User: What is the target?

Advisor: It is a eukaryotic protein annotated as containing the winged-helix-like domain of the DNA/RNA-binding protein Kin17.

User: Here are the target and the starting design, a 63-residue minibinder.

Target: MGKDDFLTPKAIANRIKAKGLQKLRWYCQMCEKQCRDENGFKCHCSSESHQRQMILFADSPDKFINSYSTDFKKDFLNLLSRRFGTRRVGANTVYQEYISDRNHLHMNATIWNTLTDFVKYLGKEGICEVEETEKGWFIKWIDRRPETLARQEAFLKRERSERDEEEREQRQIQEQIERAKSQHNYTETVSY

Starting design: QNPLSFLFTKLYPDGDKEKARKIIKRYYKEALEYVEKNYSDKKRKKWEEFLKRQLKKDLLNIR

Predicted structure:
């Protein structure tokens, strides 16, 4: 019973490890296989299925790298949009959360050499607004989903309609003023 | 076996960054030796460039 009342250093370390915060692993991204340890990894790398993947890779390395890059971009942007929406956030903050997922796709398998290279790409493609600061790069996801665009279009249409109605009202008011001046005091209309 | 088999593997040994760097360097050394021994001059040169770039990327990706 007393074990539940005591947060031993071992128990605390086990909880952190179970959450995956400091977890490292032997994972073959090419075969999507989790290996227990280095010996298991070496056994997997000798397997017929892994060597078959290596033959395919050696034949068309650009195909695999492009596929990994597409998946990395998708996964990163899904995290960004889901967790931060359109708010401005540090790129490294998002990346640290991304790599805390033990199944994350490793960026070294992509066409981007660094997080900075990827962030610049996102800015160049218009996927994010990006800004370099003394504290690093910041990004803001640009939501181009159809429902968002439709809401923005409807809002702008209503705003334009409201502006047009205001202009029409101003013209009507001005015409009433001019008419009243003509009827009430003919010489009051000014010519300067 | 084929030292190129480790490519694109997440190689995360137990939180020790120095140990991870040593393991990564060892695997790339074995891969470069394999390529030098077994590939023709044109293919060897292409693969050596690729492996050296990947080594740099793997080392930068360790926190």
């Amino acid at each position: 019973m007393g074990k539940d009342d005591f947060l031993t250093p071992k128990a605390i370390a086990n909880r952190i490890k179970a959450k995956g915060l400091q977890k490292l692993r032997w994972y073959c991204q090419m075969c999507e296989k989790q290996c227990r340890d280095e010996n298991g990894f070496k056994c997997h790398c000798s397997s017929e299925s892994h060597q078959r993947q290596m033959i395919l890779f050696a034949d068309s390395p650009d195909k695999f790298i492009n596929s990994y890059s597409t998946d990395f971009k998708k996964d990163f942007l899904n995290l960004l949009s889901r967790r931060f929406g359109t708010r401005r956030v540090g790129a490294n903050t998002v990346y640290q959360e991304y790599i805390s997922d033990r199944n994350h796709l490793h960026m070294n398998a992509t066409i981007w050499n660094t997080l900075t290279d990827f962030v610049k790409y996102l800015g160049k493609e218009g996927i994010c607004e990006v800004e370099e600061t003394e504290k690093g790069w910041f990004i803001k996801w640009i939501d181009r989903r159809p429902e968002t665009l439709a809401r923005q279009e409807a809002f702008l249409k209503r705003e334009r309609s409201e502006r047009d109605e205001e202009e029409r009202e101003q013209r009507q008011i001005q015409e009433q003023i001019e008419r009243a001046k003509s009827q009430h005091n003919y010489t009051e209309t000014v010519s300067y | 076996q084929n030292p190129l088999s480790f490519l694109f593997t997440k190689l995360y040994p137990d939180g020790d960054k120095e140990k991870a760097r040593k393991i990564i360097k060892r695997y790339y050394k074995e891969a470069l030796e394999y390529v030098e021994k077994n590939y023709s001059d044109k293919k060897r040169k292409k693969w050596e460039e690729f492996l050296k770039r990947q080594l740099k990327k793997d080392l930068l990706n360790i926190r």

Where do they meet?

Advisor: The binder's N-terminal loop and short strand run along the target's R25 to Q29, passing target F41, C45, H50 and F57. Its first helix faces target W26 and E38, and its second reaches the loop around target N108. All structures and binding effects here come from prediction, not from experiments.

User: What does K10Y/L11I do to the binder?

Advisor: This mutant is predicted to be helpful. K10 puts a positive charge near target R25. Tyrosine removes it while keeping the backbone hydrogen bond to target Y27 and packing against target H106. I11 rests on target W26, as leucine does. Relief of repulsion is a plausible cause, though neither substitution is tested alone. Both are carried forward.

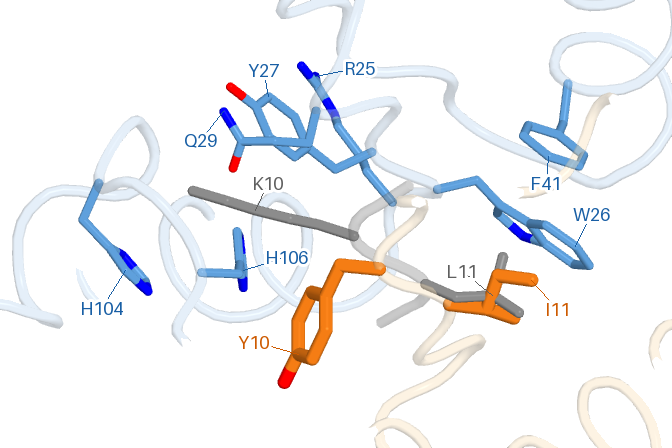
K10Y/L11I near target R25, W26, Y27 and H106, with old side chains gray, new ones orange and target residues blue. In every panel, a dashed line is a polar contact in that particular model; a bond that most other predictions lack is treated as absent in the text.

User: What about F6W/P13V on that new design?

Advisor: The pair is predicted to be harmful. W6 still lies against target F41, and V13 makes fuller contact with target L24 than proline does, but binder S5 loses target C45. The larger ring may displace the neighboring loop, or the chain may miss proline's rigidity. Both are dropped.

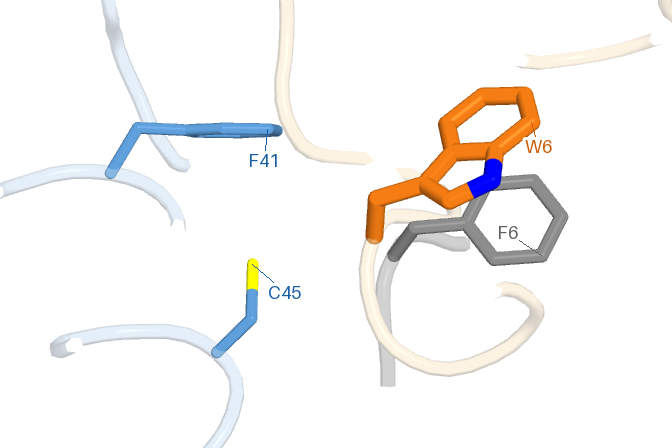
F6W beside target F41 and C45.

User: And Q1M/L7I?

Advisor: It is predicted to be very helpful. Q1 only grazes target S46, whereas methionine lies across target F41, K42 and C45, a helix surface that plausibly suits a long, flexible, nonpolar chain. I7 keeps leucine's contact with target F57, and binder F6 gains target W26. The credit cannot be divided, but this becomes the best design so far.

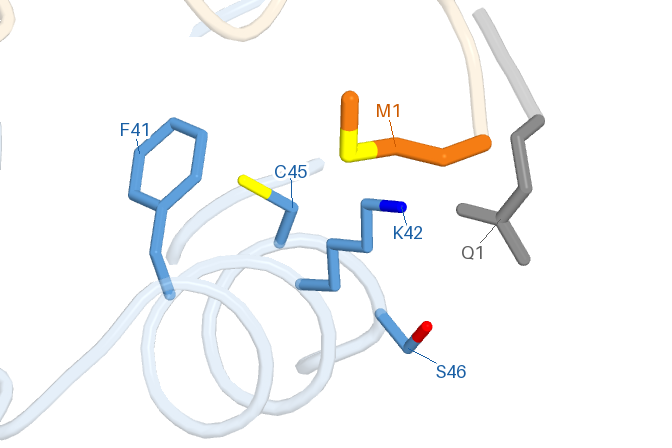
Q1M with target F41, K42, C45 and S46.

User: How does I23V/N61T fare?

Advisor: Badly: it is predicted to be very harmful. Valine, a carbon shorter, loses I23's contact with target W26, and threonine scarcely reaches target N108, against which N61 packs. Both positions seem to need the reach they have, so neither substitution stays.

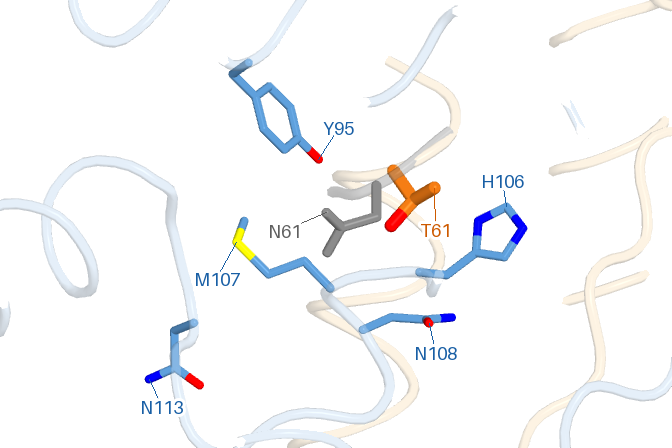
N61T near target H106, N108 and N113.

User: What happens with F6N/L60A?

Advisor: This is predicted to be very harmful, and no reliable binding arrangement emerges. F6 packs against target W26 and F41, while L60 only brushes target N113 and T114. Replacing a ring between aromatics with a small polar group is a likely cost, but there are no trustworthy new contacts to confirm it.

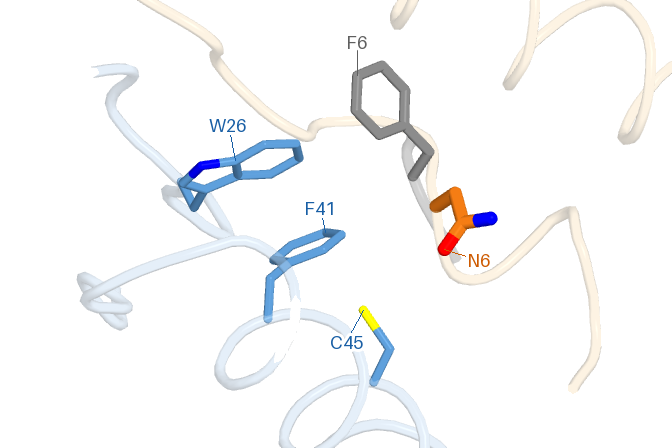
F6N with target W26, F41 and C45.

User: What about L4I/S5F?

Advisor: The mutant is predicted to be very harmful. Position 4 skims target M54 either way. Phenylalanine trades serine's side-chain hydrogen bond to target H50 for a backbone one and packs on target Q51 and M54. Meanwhile binder M1, F6 and I7 lose target F41, W26 and F57, respectively, suggesting that the bulk unseats the loop.

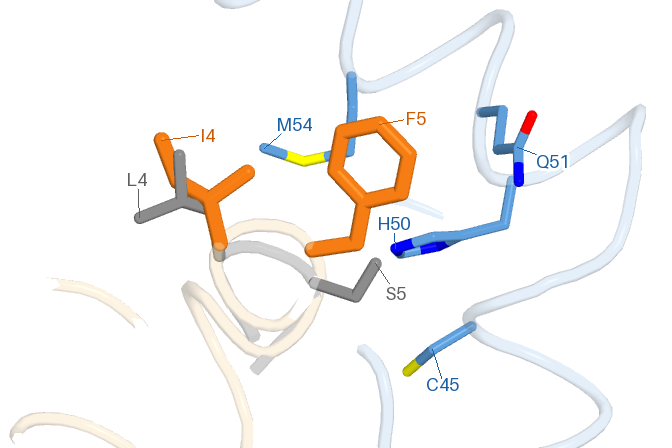
L4I/S5F beside target C45, H50, Q51 and M54.

User: And I11P/N61K?

Advisor: Together they are predicted to be very harmful, leaving the binder without a dependable placement. I11 covers target L24 and W26, and N61 touches target N108. Proline lacks a backbone NH and fits strands poorly, so it may disrupt the pairing with the target, although the long, charged lysine could also contribute.

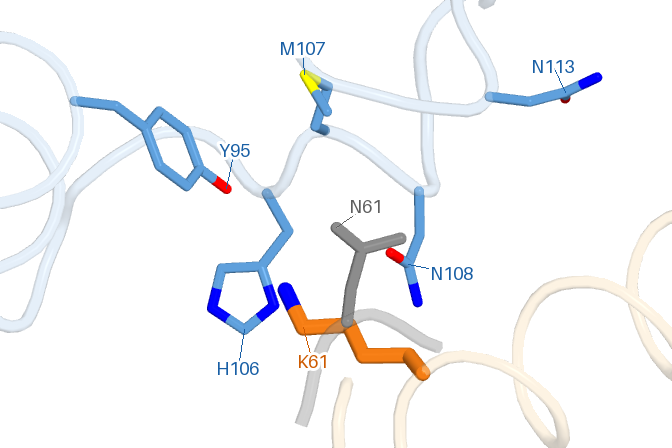
N61K near target Y95, H106 and N108.

User: What does F8Y/F50L do?

Advisor: It is predicted to be very harmful. F8 nestles among target M30, F57, I65, Y68 and A109. Tyrosine keeps the backbone hydrogen bond to target Q29 but loses M30 and Y68, perhaps because its hydroxyl is unwelcome in this largely nonpolar pocket. Leucine also gives up F50's contact with target F57.

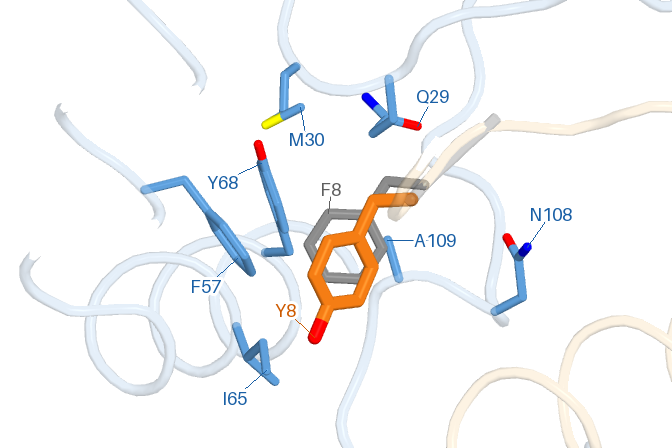
F8Y among target M30, F57, I65, Y68 and A109.

User: How about S5W/R63F?

Advisor: This combination is predicted to be harmful. Tryptophan loses serine's side-chain hydrogen bond to target H50 and covers target F41, K42 and C45, the very residues that binder M1 now loses. F63 keeps arginine's contact with target I99 and adds target H104 and H106. Those gains apparently fail to make up for displacing methionine.

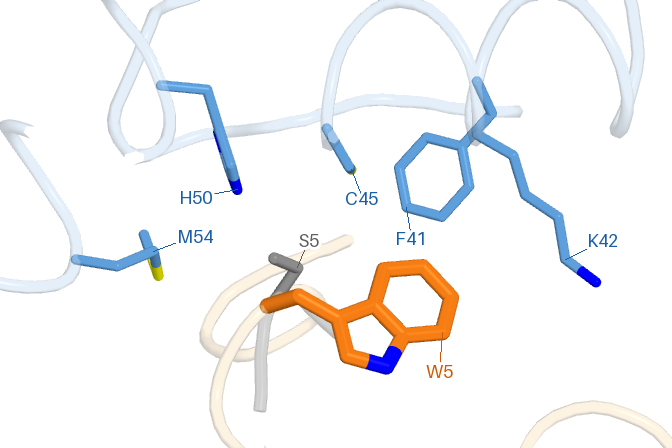
S5W with target F41, K42, C45 and H50.

User: What comes of D16G/D58L?

Advisor: The result is predicted to be very harmful. Leucine touches target N108 but cannot form D58's hydrogen bond to it. Glycine loses D16's faint contact with target Q22 and L24 and may loosen the loop, where binder Y12 loses its backbone hydrogen bond to target R25. Either substitution could be responsible.

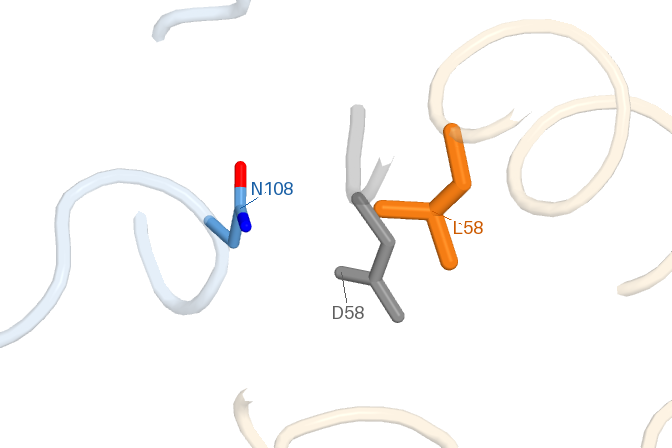
D58L beside target N108.

User: And M1A/Y27K?

Advisor: That mutant is predicted to be very harmful. Alanine leaves methionine's patch on target F41, K42 and C45, merely grazing target S46. Binder Y27 packs against target W26, E38 and F41 and hydrogen-bonds to E38. Lysine could in principle pair with that glutamate, yet it makes no stable contact, so a complementary charge seems a poor replacement for the ring.

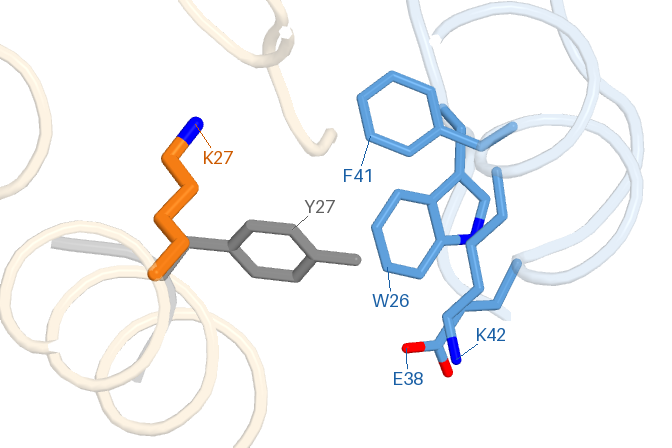
Y27K with target W26, E38, F41 and K42.

User: What about Y12W/D58N?

Advisor: These substitutions are predicted to be very harmful. Y12 packs on target R25 and Y27 and hydrogen-bonds to target Q34 and the backbones of R25 and R102. Tryptophan abandons all that for target I99, and binder D14 loses its salt bridge to R25. N58 keeps the hydrogen bond to target N108, which points toward tryptophan, though losing aspartate's charge may matter too.

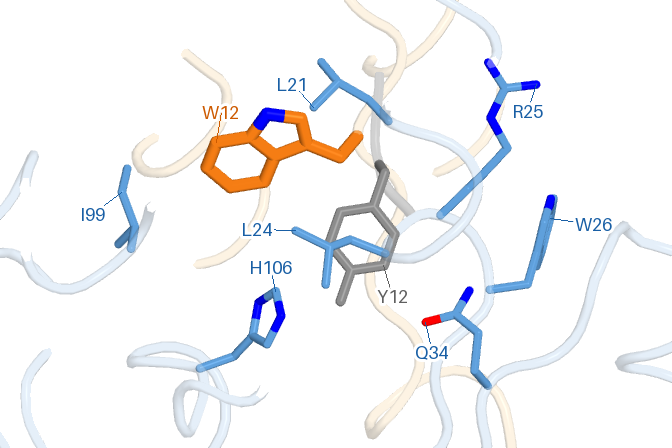
Y12W near target R25, Q34, I99 and H106.

User: How does F6L/Q54E fare?

Advisor: It is predicted to be very harmful, with no credible bound structure. Leucine is nonpolar but lacks the flat ring that F6 sets against target W26 and F41. Glutamate cannot donate a hydrogen bond as Q54's amide can, which may break the link to the backbone of target N108. Both explanations remain conjecture.

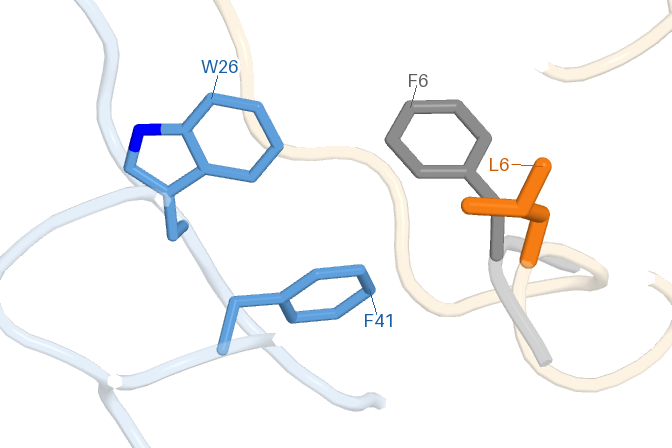
F6L beside target W26 and F41.

User: What does S5D/L55K do?

Advisor: This pair is predicted to be helpful. Like serine, aspartate packs against target C45 and H50 and hydrogen-bonds to H50, while position 55 has no consistent target contact before or after. The contacts therefore do not explain the gain. A carboxylate may partner histidine better, or lysine may suit an exposed helix position. Both join the best design so far.

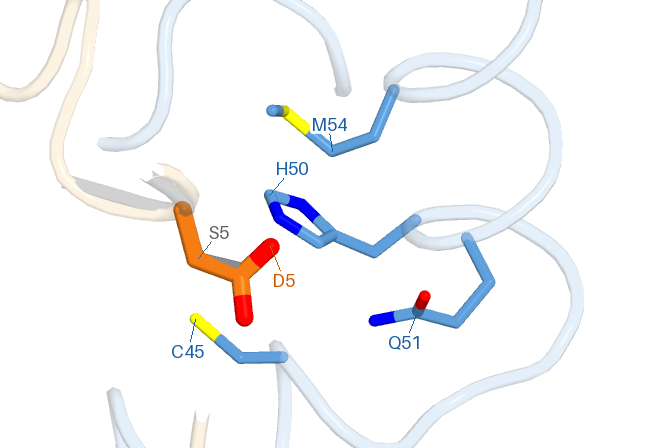
S5D with target C45, H50, Q51 and M54.

User: And I7P/K19E on top of those?

Advisor: The mutant is predicted to be very harmful. Proline loses I7's contact with target F57, and its neighbors slip: binder F6 loses target F41, and F8 loses target I65 and Y68. E19 still touches target L24 but cannot donate lysine's hydrogen bonds to the backbone of target G20 and Q22. Both changes plausibly cost something.

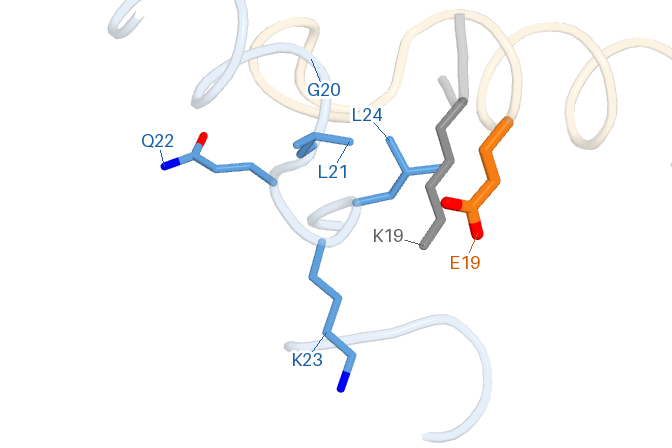
K19E near target G20, Q22 and L24.

User: What about M1Q/D5S, which restores the starting residues there?

Advisor: Going back is predicted to be very harmful. Glutamine hydrogen-bonds to target S46 but surrenders methionine's packing on target K42 and C45. Serine keeps C45 and hydrogen-bonds to target Q51, but now holds target H50 through a backbone bond. The new polar contacts seem a poor exchange, which supports M1 and D5 as a pair.

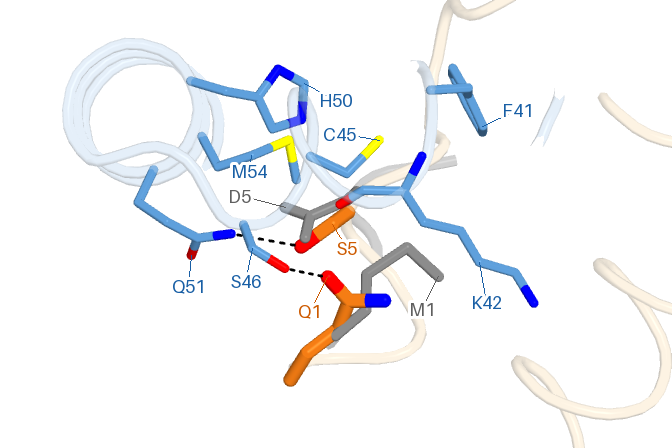
M1Q/D5S with target K42, C45, S46, H50 and Q51.

User: How does Y12F/D58E turn out?

Advisor: It is predicted to be very harmful. Phenylalanine keeps the backbone pairing with target R25 but lacks the hydroxyl, and Y12's hydrogen bond to target H106 disappears. Glutamate retains D58's charge, yet loses the hydrogen bond to target N108 and hardly touches it. Exact placement of polar groups appears to matter here.

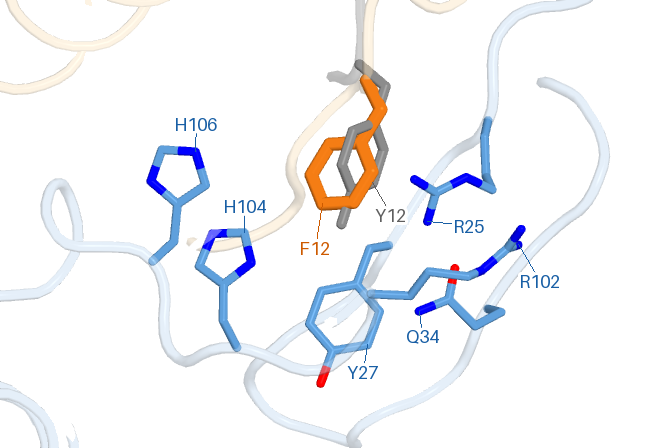
Y12F near target R25, Y27 and H106.

User: And I7L/D58M?

Advisor: This mutant is predicted to be very harmful. Leucine contacts target F57 as isoleucine does, while methionine replaces the hydrogen bond to target N108 with packing alone. Binder F6 also loses target F41. Position 58 is a reasonable suspect, but leucine's different branching may shift the loop as well.

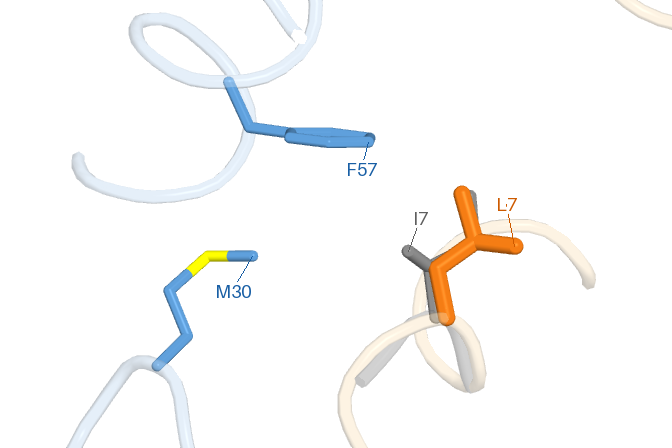
I7L beside target M30 and F57.

User: Which design is best overall?

Advisor: It is the one carrying Q1M/S5D/L7I/K10Y/L11I/L55K, which is predicted to bind far better than the start, with a confidently modelled interface.

Final design: MNPLDFIFTYIYPDGDKEKARKIIKRYYKEALEYVEKNYSDKKRKKWEEFLKRQKKKDLLNIR

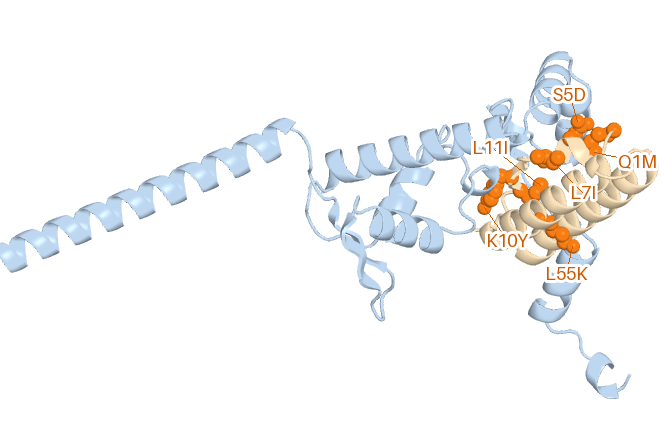
The whole final complex, with the target pale blue, the binder pale orange and side chains that differ from the start as orange spheres.

User: So what does this target want from a binder?

Advisor: The predictions favor backbone pairing from binder positions 8, 10 and 12 to target Q29, Y27 and R25, surrounded by well-fitted nonpolar groups. These are M1 on target K42 and C45, F6 against target W26 and F41, F8 in the pocket by target M30 and Y68, I7 and F50 on target F57, and I11, I23 and Y27 on target W26.

They also favor precise polar partners: a small one such as D5 for target H50, tyrosine at 12 for target H106, and Q54, D58 and N61 around target N108. Near target R25, an uncharged Y10 is preferred to lysine.

They argue against bulky rings at 5, proline at 7 or 11, shortening 1 or 23, and replacing F6, F8, Y12, Y27 or D58, even with close relatives where those are tried. Because every mutant changes two positions, each single-residue preference remains an inference.